The target was the bacterial large ribosomal subunit protein uL18.

Target sequence: MNQDKSIRRITRTRAKTKGTQERPRLSVFRSNKFIYGQIINDEKGNTLIGVSEKELSDKKMNKTEKAKELGKIIAGNAKKKKINKVVFDRGGYAYHGRVKAFAEGAREGGLDF

Starting antibody Fv, with heavy (HC) and light (LC) chains each numbered sequentially: VH: QVQLQESGPGLVKPSETLSLTCTVSGFDISLYASHWVRQAPGKGLEWLGVIGILGSTEYNTPFTSRLTISVDTSKNQFSLKLSSVTAADTAVYYCARSEFLALDHWGQGTLVTVSS VL: EIVLTQSPDFQSVTPKEKVTITCRASQSVERFLHWYQQKPDQSPKLLIKHANQLASGIPSRFSGSGSGTDFTLTINSLEAEDAATYYCQQTHDSPTTFGQGTKLEIK

Predicted structure:
Amino acid sequence: MNQDKSIRRITRTRAKTKGTQERPRLSVFRSNKFIYGQIINDEKGNTLIGVSEKELSDKKMNKTEKAKELGKIIAGNAKKKKINKVVFDRGGYAYHGRVKAFAEGAREGGLDF
Amino acid sequence: QVQLQESGPGLVKPSETLSLTCTVSGFDISLYASHWVRQAPGKGLEWLGVIGILGSTEYNTPFTSRLTISVDTSKNQFSLKLSSVTAADTAVYYCARSEFLALDHWGQGTLVTVSS
Amino acid sequence: EIVLTQSPDFQSVTPKEKVTITCRASQSVERFLHWYQQKPDQSPKLLIKHANQLASGIPSRFSGSGSGTDFTLTINSLEAEDAATYYCQQTHDSPTTFGQGTKLEIK
Repeated sequence: MNQDKSIRRITRTRAKTKGTQERPRLSVFRSNKFIYGQIINDEKGNTLIGVSEKELSDKKMNKTEKAKELGKIIAGNAKKKKINKVVFDRGGYAYHGRVKAFAEGAREGGLDF
Repeated sequence: QVQLQESGPGLVKPSETLSLTCTVSGFDISLYASHWVRQAPGKGLEWLGVIGILGSTEYNTPFTSRLTISVDTSKNQFSLKLSSVTAADTAVYYCARSEFLALDHWGQGTLVTVSS
Repeated sequence: EIVLTQSPDFQSVTPKEKVTITCRASQSVERFLHWYQQKPDQSPKLLIKHANQLASGIPSRFSGSGSGTDFTLTINSLEAEDAATYYCQQTHDSPTTFGQGTKLEIK
């Protein structure tokens, strides 16, 4: 019982979400009030880039439009830091709605994943 | 090198408008939220407001009727106008950018004195 | 508006000692709590972001911990250059707010 949970955890960590210096992890996360995206180097345990929905300060866009813009902005920041290839981590969320819009925005902004 | 620098008059008369410009370099201003923070002599930090990545503004409550923040992306500048100033507006004014909500780079600050 | 209350307001400290500064939020800010250092006549400098992440170029003697309402900044072995005022900031709710500051002086 305990070994099975431990094995799944290790496998999940190593196989699905690990980002490297050369191909860091593009992640989406939801707080209680907003979403944000990050690009993470898991080898060093640090966030290379992060942008939050709050930093858009937009009053006109719906949640899906904001998610797409967030993706474009994080990709723009990534390009300035010479990050072109990432591994996408949908954060345990289903790939539709806001998560899909974020990923589409990031691809439109030039990230390869 | 990410750099922010405030500029503008150091002395403003009461009831007039305080106007400052922050010139940035080393990053694309259109990809970050841009903030103004002030500090009265001997006092703590007071957030004034922000202009977001998409150009919308948010102001701290005491300033909503007096404060205007704007951006000119073609010049890599953003600015502050605070109308109807009094001696209580005497402070060091800082511009700053946020990345992932944290104010990761700040200007050196500029003292503005409101006095006759 | 979320009020951040720092403790202590002032502390006189001996070099090489461990220093702990606290920040308490009037309601949960999750991990959206940041720490700044301000030396005399200088602009603030980001030390810790998102409760526990060391900012670029900051010495490893600085660390942060906490979540929700209770947060701590720790200086593990104080150096003379660490004499400064320290501010916490929450960015969970609008308007963003700062704590009142904690001034550290060297004995």

All structures described here were predicted by computation, and each outcome reflects an assessment of the modelled interface rather than a measurement.

The first candidate carried HC Y32A + S56Y + L101N. HC Y32 had grazed target N77, HC S56 had hydrogen-bonded to the backbone of target S57, and HC L101, in CDR-H3, had lain against target F34, S52, K54 and E55. The combination was predicted to weaken binding greatly, and the starting design remained the incumbent. No reliable pose emerged. Exchanging a well-packed leucine for a polar amide was a plausible cause, although no mutation was tested alone.

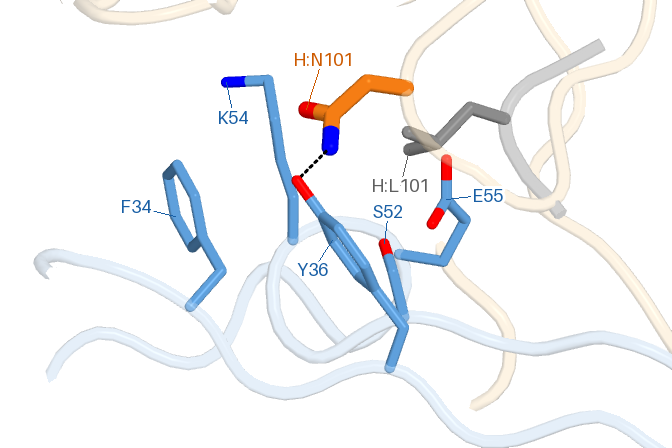
HC L101N beside target F34, Y36, S52, K54 and E55, with the old side chain gray, the new one orange and target residues blue. Throughout, dashed lines are the polar contacts of just the one model drawn; a bond that most other predictions lack is treated as absent in the text.

HC D28E lengthened an acidic CDR-H1 side chain that had only just reached target K80. Expected affinity was essentially unchanged, and the mutation was not kept. The glutamate lay against K80 and formed a salt bridge with it, while HC L54 gained contact with target E69. Ion pairs compete with water, which may explain why this one added so little.

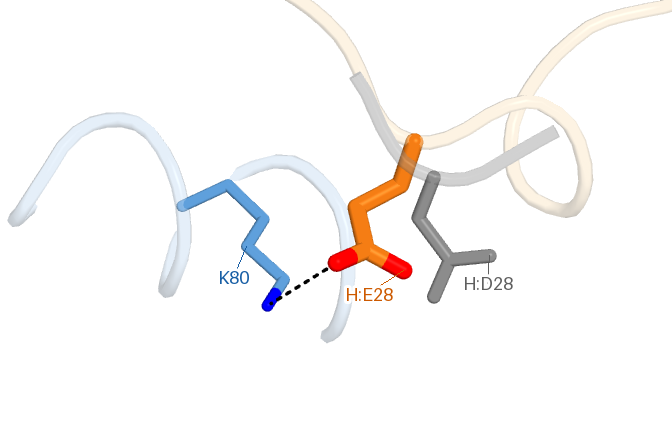
HC D28E near target K80.

LC T91E placed an acid in CDR-L3, where threonine had made marginal contact with target K54. A large loss of affinity was predicted, and the incumbent stood. The complex could not be modelled with confidence. Despite the nearby lysine, the position may have lacked room for a longer, charged side chain.

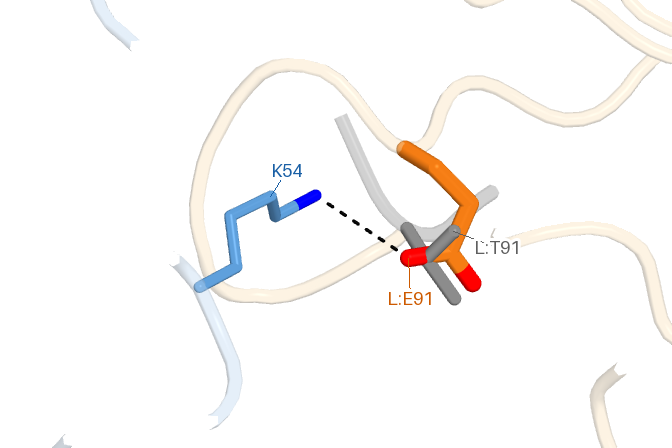
LC T91E near target K54.

In CDR-L1, LC R31K replaced an arginine that had brushed target Y36. Predicted binding stayed about level, so arginine was retained. The lysine made no persistent contact with the target, though HC L54 again met target E69. The arginine's glancing contact had probably contributed little.

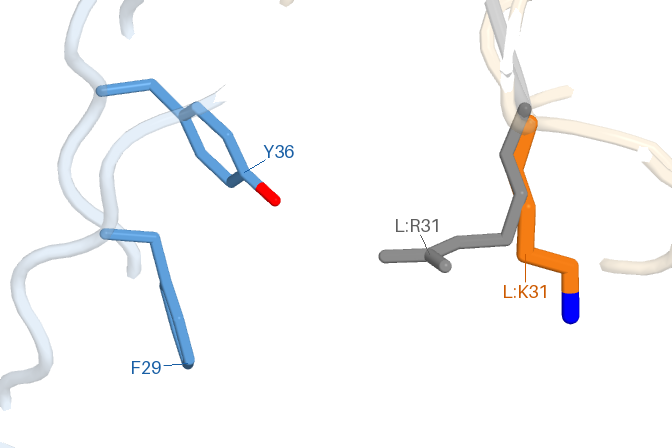
LC R31K with target F29 and Y36.

The next candidate combined HC F100N + L101K with LC K49Q. HC F100 had covered target strand residues Y36, Q38, G50, V51 and S52, HC L101 had occupied the adjoining patch around target F34, and both had hydrogen-bonded to target E55 through their backbones. Framework residue LC K49 had scarcely reached target T47. This set was expected to reduce affinity sharply and was discarded. No dependable pose was found. Making two central hydrophobic residues polar probably removed important packing, but the three effects could not be separated.

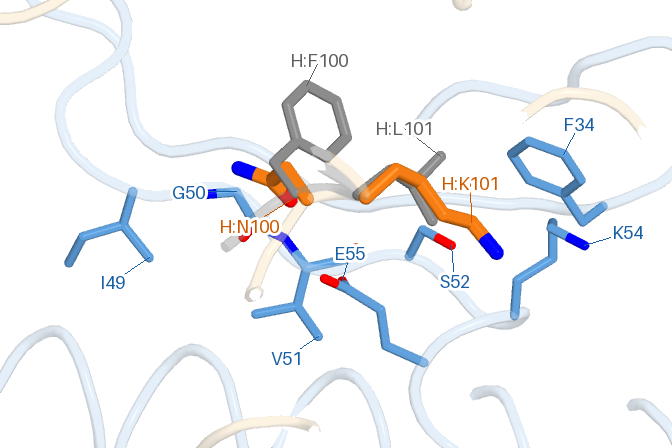
HC F100N + L101K overlaid on the incumbent's pose, with target F34, I49, G50, V51, S52, K54 and E55.

LC F32H altered a CDR-L1 ring that had rested against target S31, F34 and Y36. It was predicted to weaken binding and was dropped. Its contacts remained uncertain, but the smaller, more polar histidine was presumably a poorer partner for two aromatic target residues.

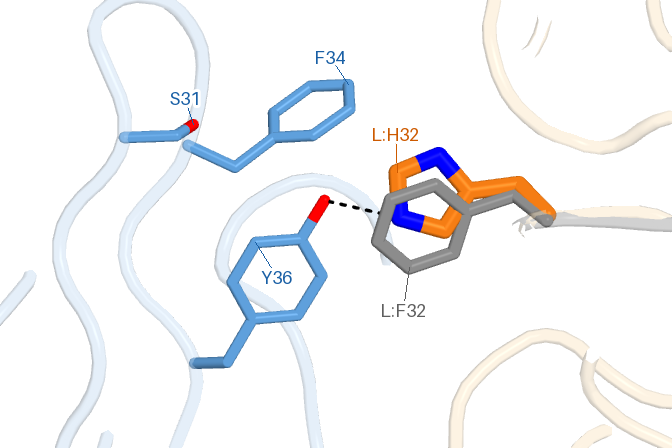
LC F32H beside target S31, F34 and Y36.

HC S98Y substituted tyrosine for a CDR-H3 serine that had hydrogen-bonded to target E55. Expected affinity fell, and serine stayed. The model offered no trustworthy placement. Tyrosine also carries a hydroxyl, but its bulky ring would probably hold that group too far out to preserve the bond.

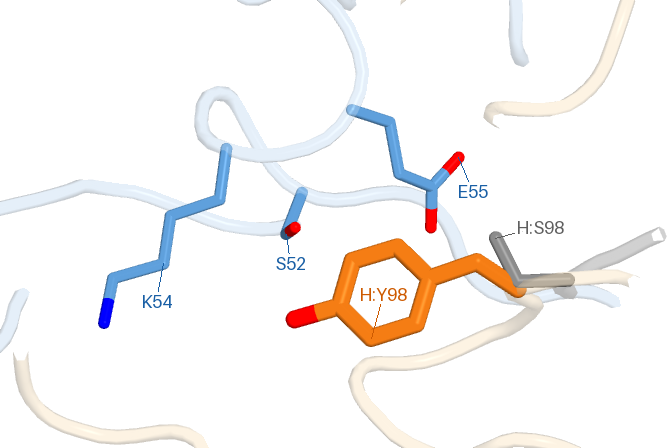
HC S98Y with target S52, K54 and E55.

HC I53V shortened a CDR-H2 residue that had nestled against target E55, L56 and I73 and shared a backbone hydrogen bond with E55. The mutation was expected to reduce affinity and was not adopted. With the pose unresolved, the reason could only be inferred: isoleucine's extra carbon may have filled space between the two target helices.

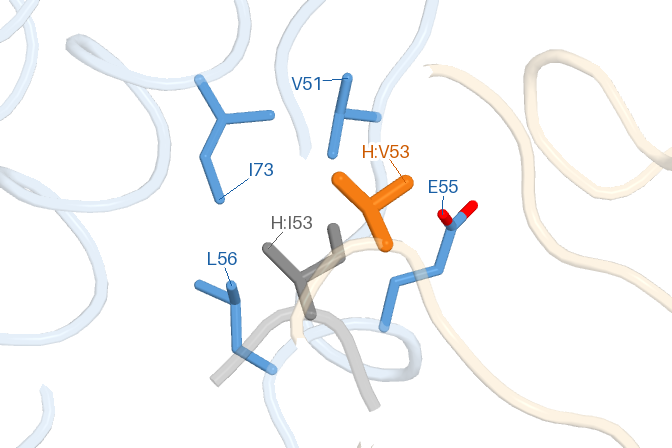
HC I53V among target V51, E55, L56 and I73.

LC K49H changed only the framework lysine that had skimmed target T47. Weaker binding was predicted, leaving the incumbent in place. No convincing complex was obtained, and so slight an original contact did not explain the loss.

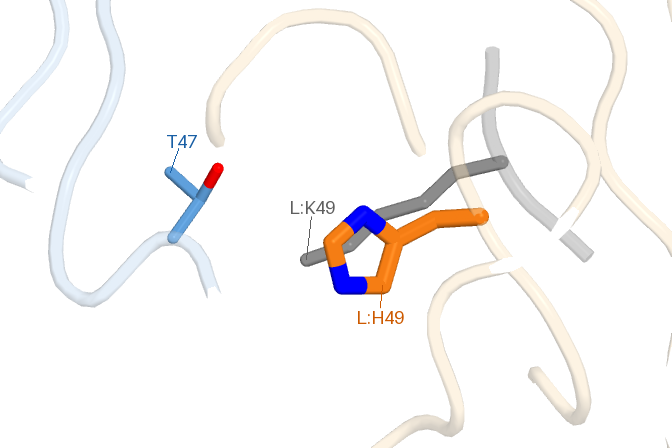
LC K49H near target T47.

HC E99D shortened the CDR-H3 acid that had formed a salt bridge with target K81. It was predicted to strengthen binding, and this candidate became the incumbent. The aspartate gave up that bridge and only grazed target G50 and E55. Elsewhere, HC D28 gained a salt bridge with target K80, while hydrogen bonds from HC S56 to target S57 and from HC F100 to target G50 disappeared. These mixed changes suggested a small shift in the interface but did not clearly account for the gain.

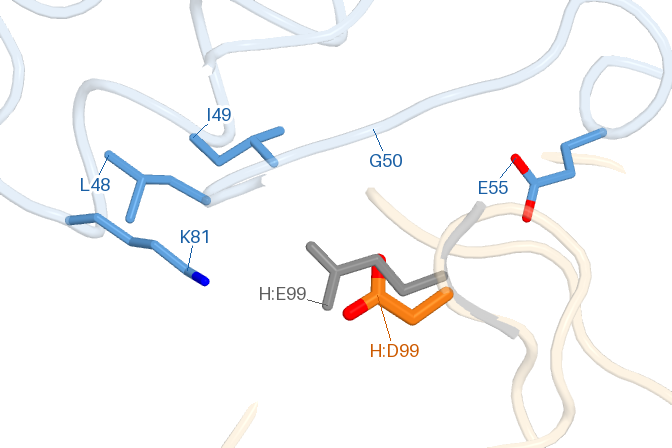
HC E99D with target L48, I49, G50, E55 and K81.

On this background, HC L31M replaced a CDR-H1 leucine that had leaned on target K80. There was no appreciable change in predicted affinity, and leucine was kept. Methionine reached both N77 and K80 on the target helix, a surface that apparently accepted either hydrophobic side chain.

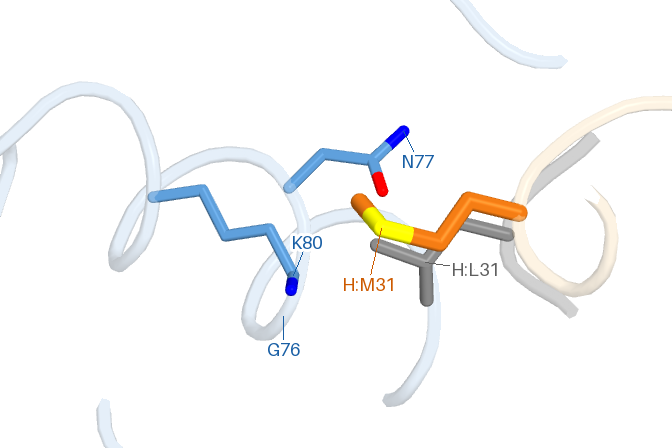
HC L31M beside target G76, N77 and K80.

HC S56G removed a CDR-H2 side chain that still touched target S57. The mutation was expected to enhance affinity and joined HC E99D in the incumbent. Glycine formed a main-chain hydrogen bond with target S57, while HC L54 gained one with target L56 and made contact with target I73. Glycine's conformational freedom probably let the loop settle against the target backbone.

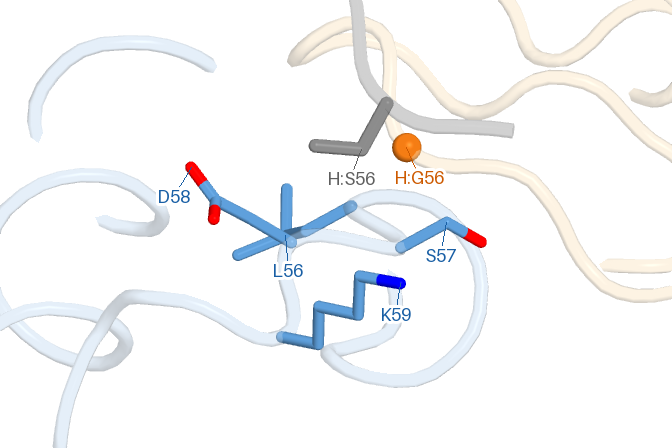
HC S56G alongside target L56, S57, D58 and K59.

HC L101Y introduced an aromatic ring where leucine had fitted among target F34, S52, K54 and E55. Binding was predicted to weaken severely, and the candidate was rejected. It yielded no credible pose. Together with the asparagine and lysine candidates, which carried other mutations too, this suggested a site suited to a nonpolar side chain of moderate size.

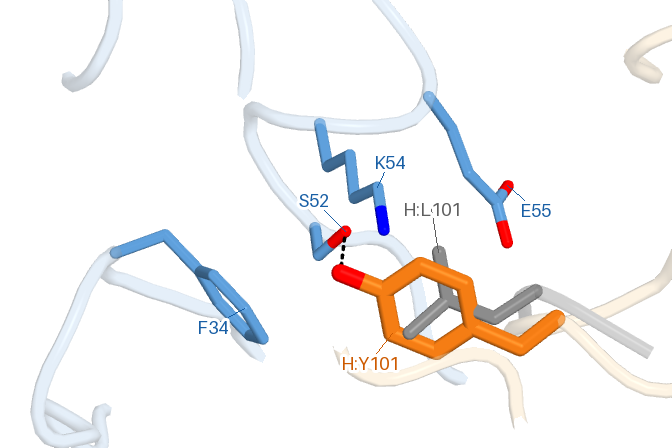
HC L101Y among target F34, S52, K54 and E55.

Another candidate joined HC D99E + F100I to LC S94N, restoring the original glutamate. HC D99 had lightly contacted target G50 and E55, HC F100 had spanned the target strands, and LC S94 had hydrogen-bonded to target K54. Together the mutations were expected to enhance affinity, and all were carried forward. HC E99 now pressed against target G50 and made a backbone hydrogen bond to target E55. HC I100 preserved the strand contacts except that with target S52, and LC N94 maintained the bond to target K54. New hydrogen bonds linked the LC T91 backbone to target K54 and LC H92 to target N32, and HC L31 regained target N77. In exchange, HC L54 lost target M61 and I73, and LC E30 lost one bond to target N32. The more compact isoleucine may have let CDR-H3 and CDR-L3 seat differently, but no single mutation could be credited.

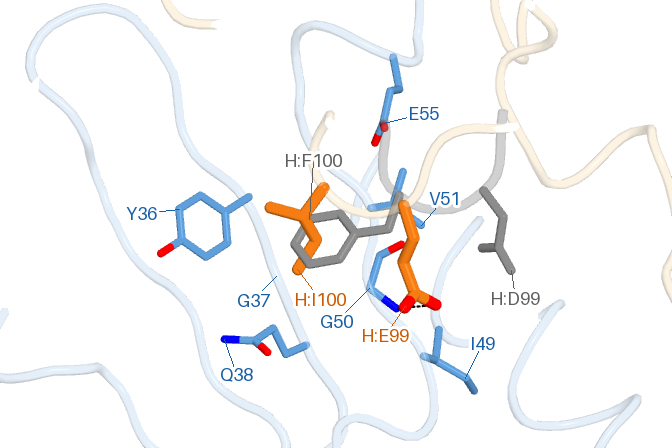
HC D99E + F100I with target Y36, Q38, G50, V51 and E55.

LC T96P put proline at a CDR-L3 position that had no lasting contact with the target. Predicted binding was much the same, and the incumbent was retained. Proline likewise stayed clear of the target, and the loop apparently tolerated its rigidity.

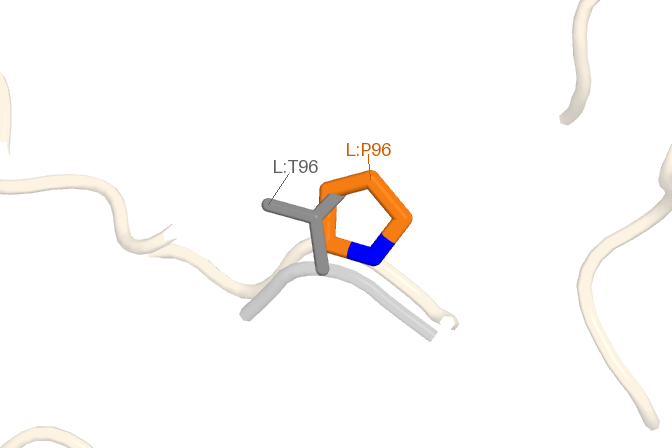
LC T96P, with no target residue close enough to be drawn.

The best design therefore differed from the start by HC S56G + F100I and LC S94N. Its interface was modelled with confidence, and it was predicted to bind far more strongly than the starting antibody.

Final sequence: VH: QVQLQESGPGLVKPSETLSLTCTVSGFDISLYASHWVRQAPGKGLEWLGVIGILGGTEYNTPFTSRLTISVDTSKNQFSLKLSSVTAADTAVYYCARSEILALDHWGQGTLVTVSS VL: EIVLTQSPDFQSVTPKEKVTITCRASQSVERFLHWYQQKPDQSPKLLIKHANQLASGIPSRFSGSGSGTDFTLTINSLEAEDAATYYCQQTHDNPTTFGQGTKLEIK

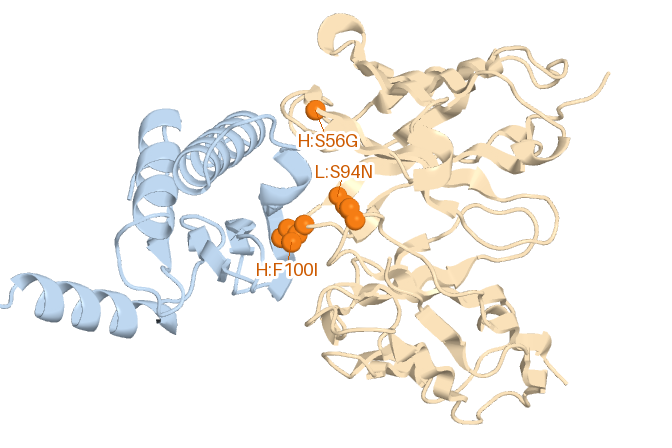
The final complex, with the target pale blue, the binder pale orange and side chains that differ from the start as orange spheres.

Overall, the predictions favored a binder with a hydrophobic CDR-H3 centre: isoleucine at HC 100 over the target strands, where phenylalanine also fitted, and leucine at HC 101 beside target F34. Target E55 was the main polar anchor, engaged by a small serine at HC 98 and by the backbones of HC 53 and 99–101. In CDR-H2, the models preferred isoleucine at HC 53 against the target helices and glycine at HC 56. On the light chain, they favored phenylalanine at LC 32 against target F34 and Y36, and retained a small hydrogen-bonding residue at LC 94 for target K54. Acids at HC 28 and LC 93 paired with target K80 and K33, respectively. The predictions argued against polar replacement of the HC 100–101 pair, tyrosine at HC 98 or 101, valine at HC 53, glutamate at LC 91, and histidine at LC 32 or 49.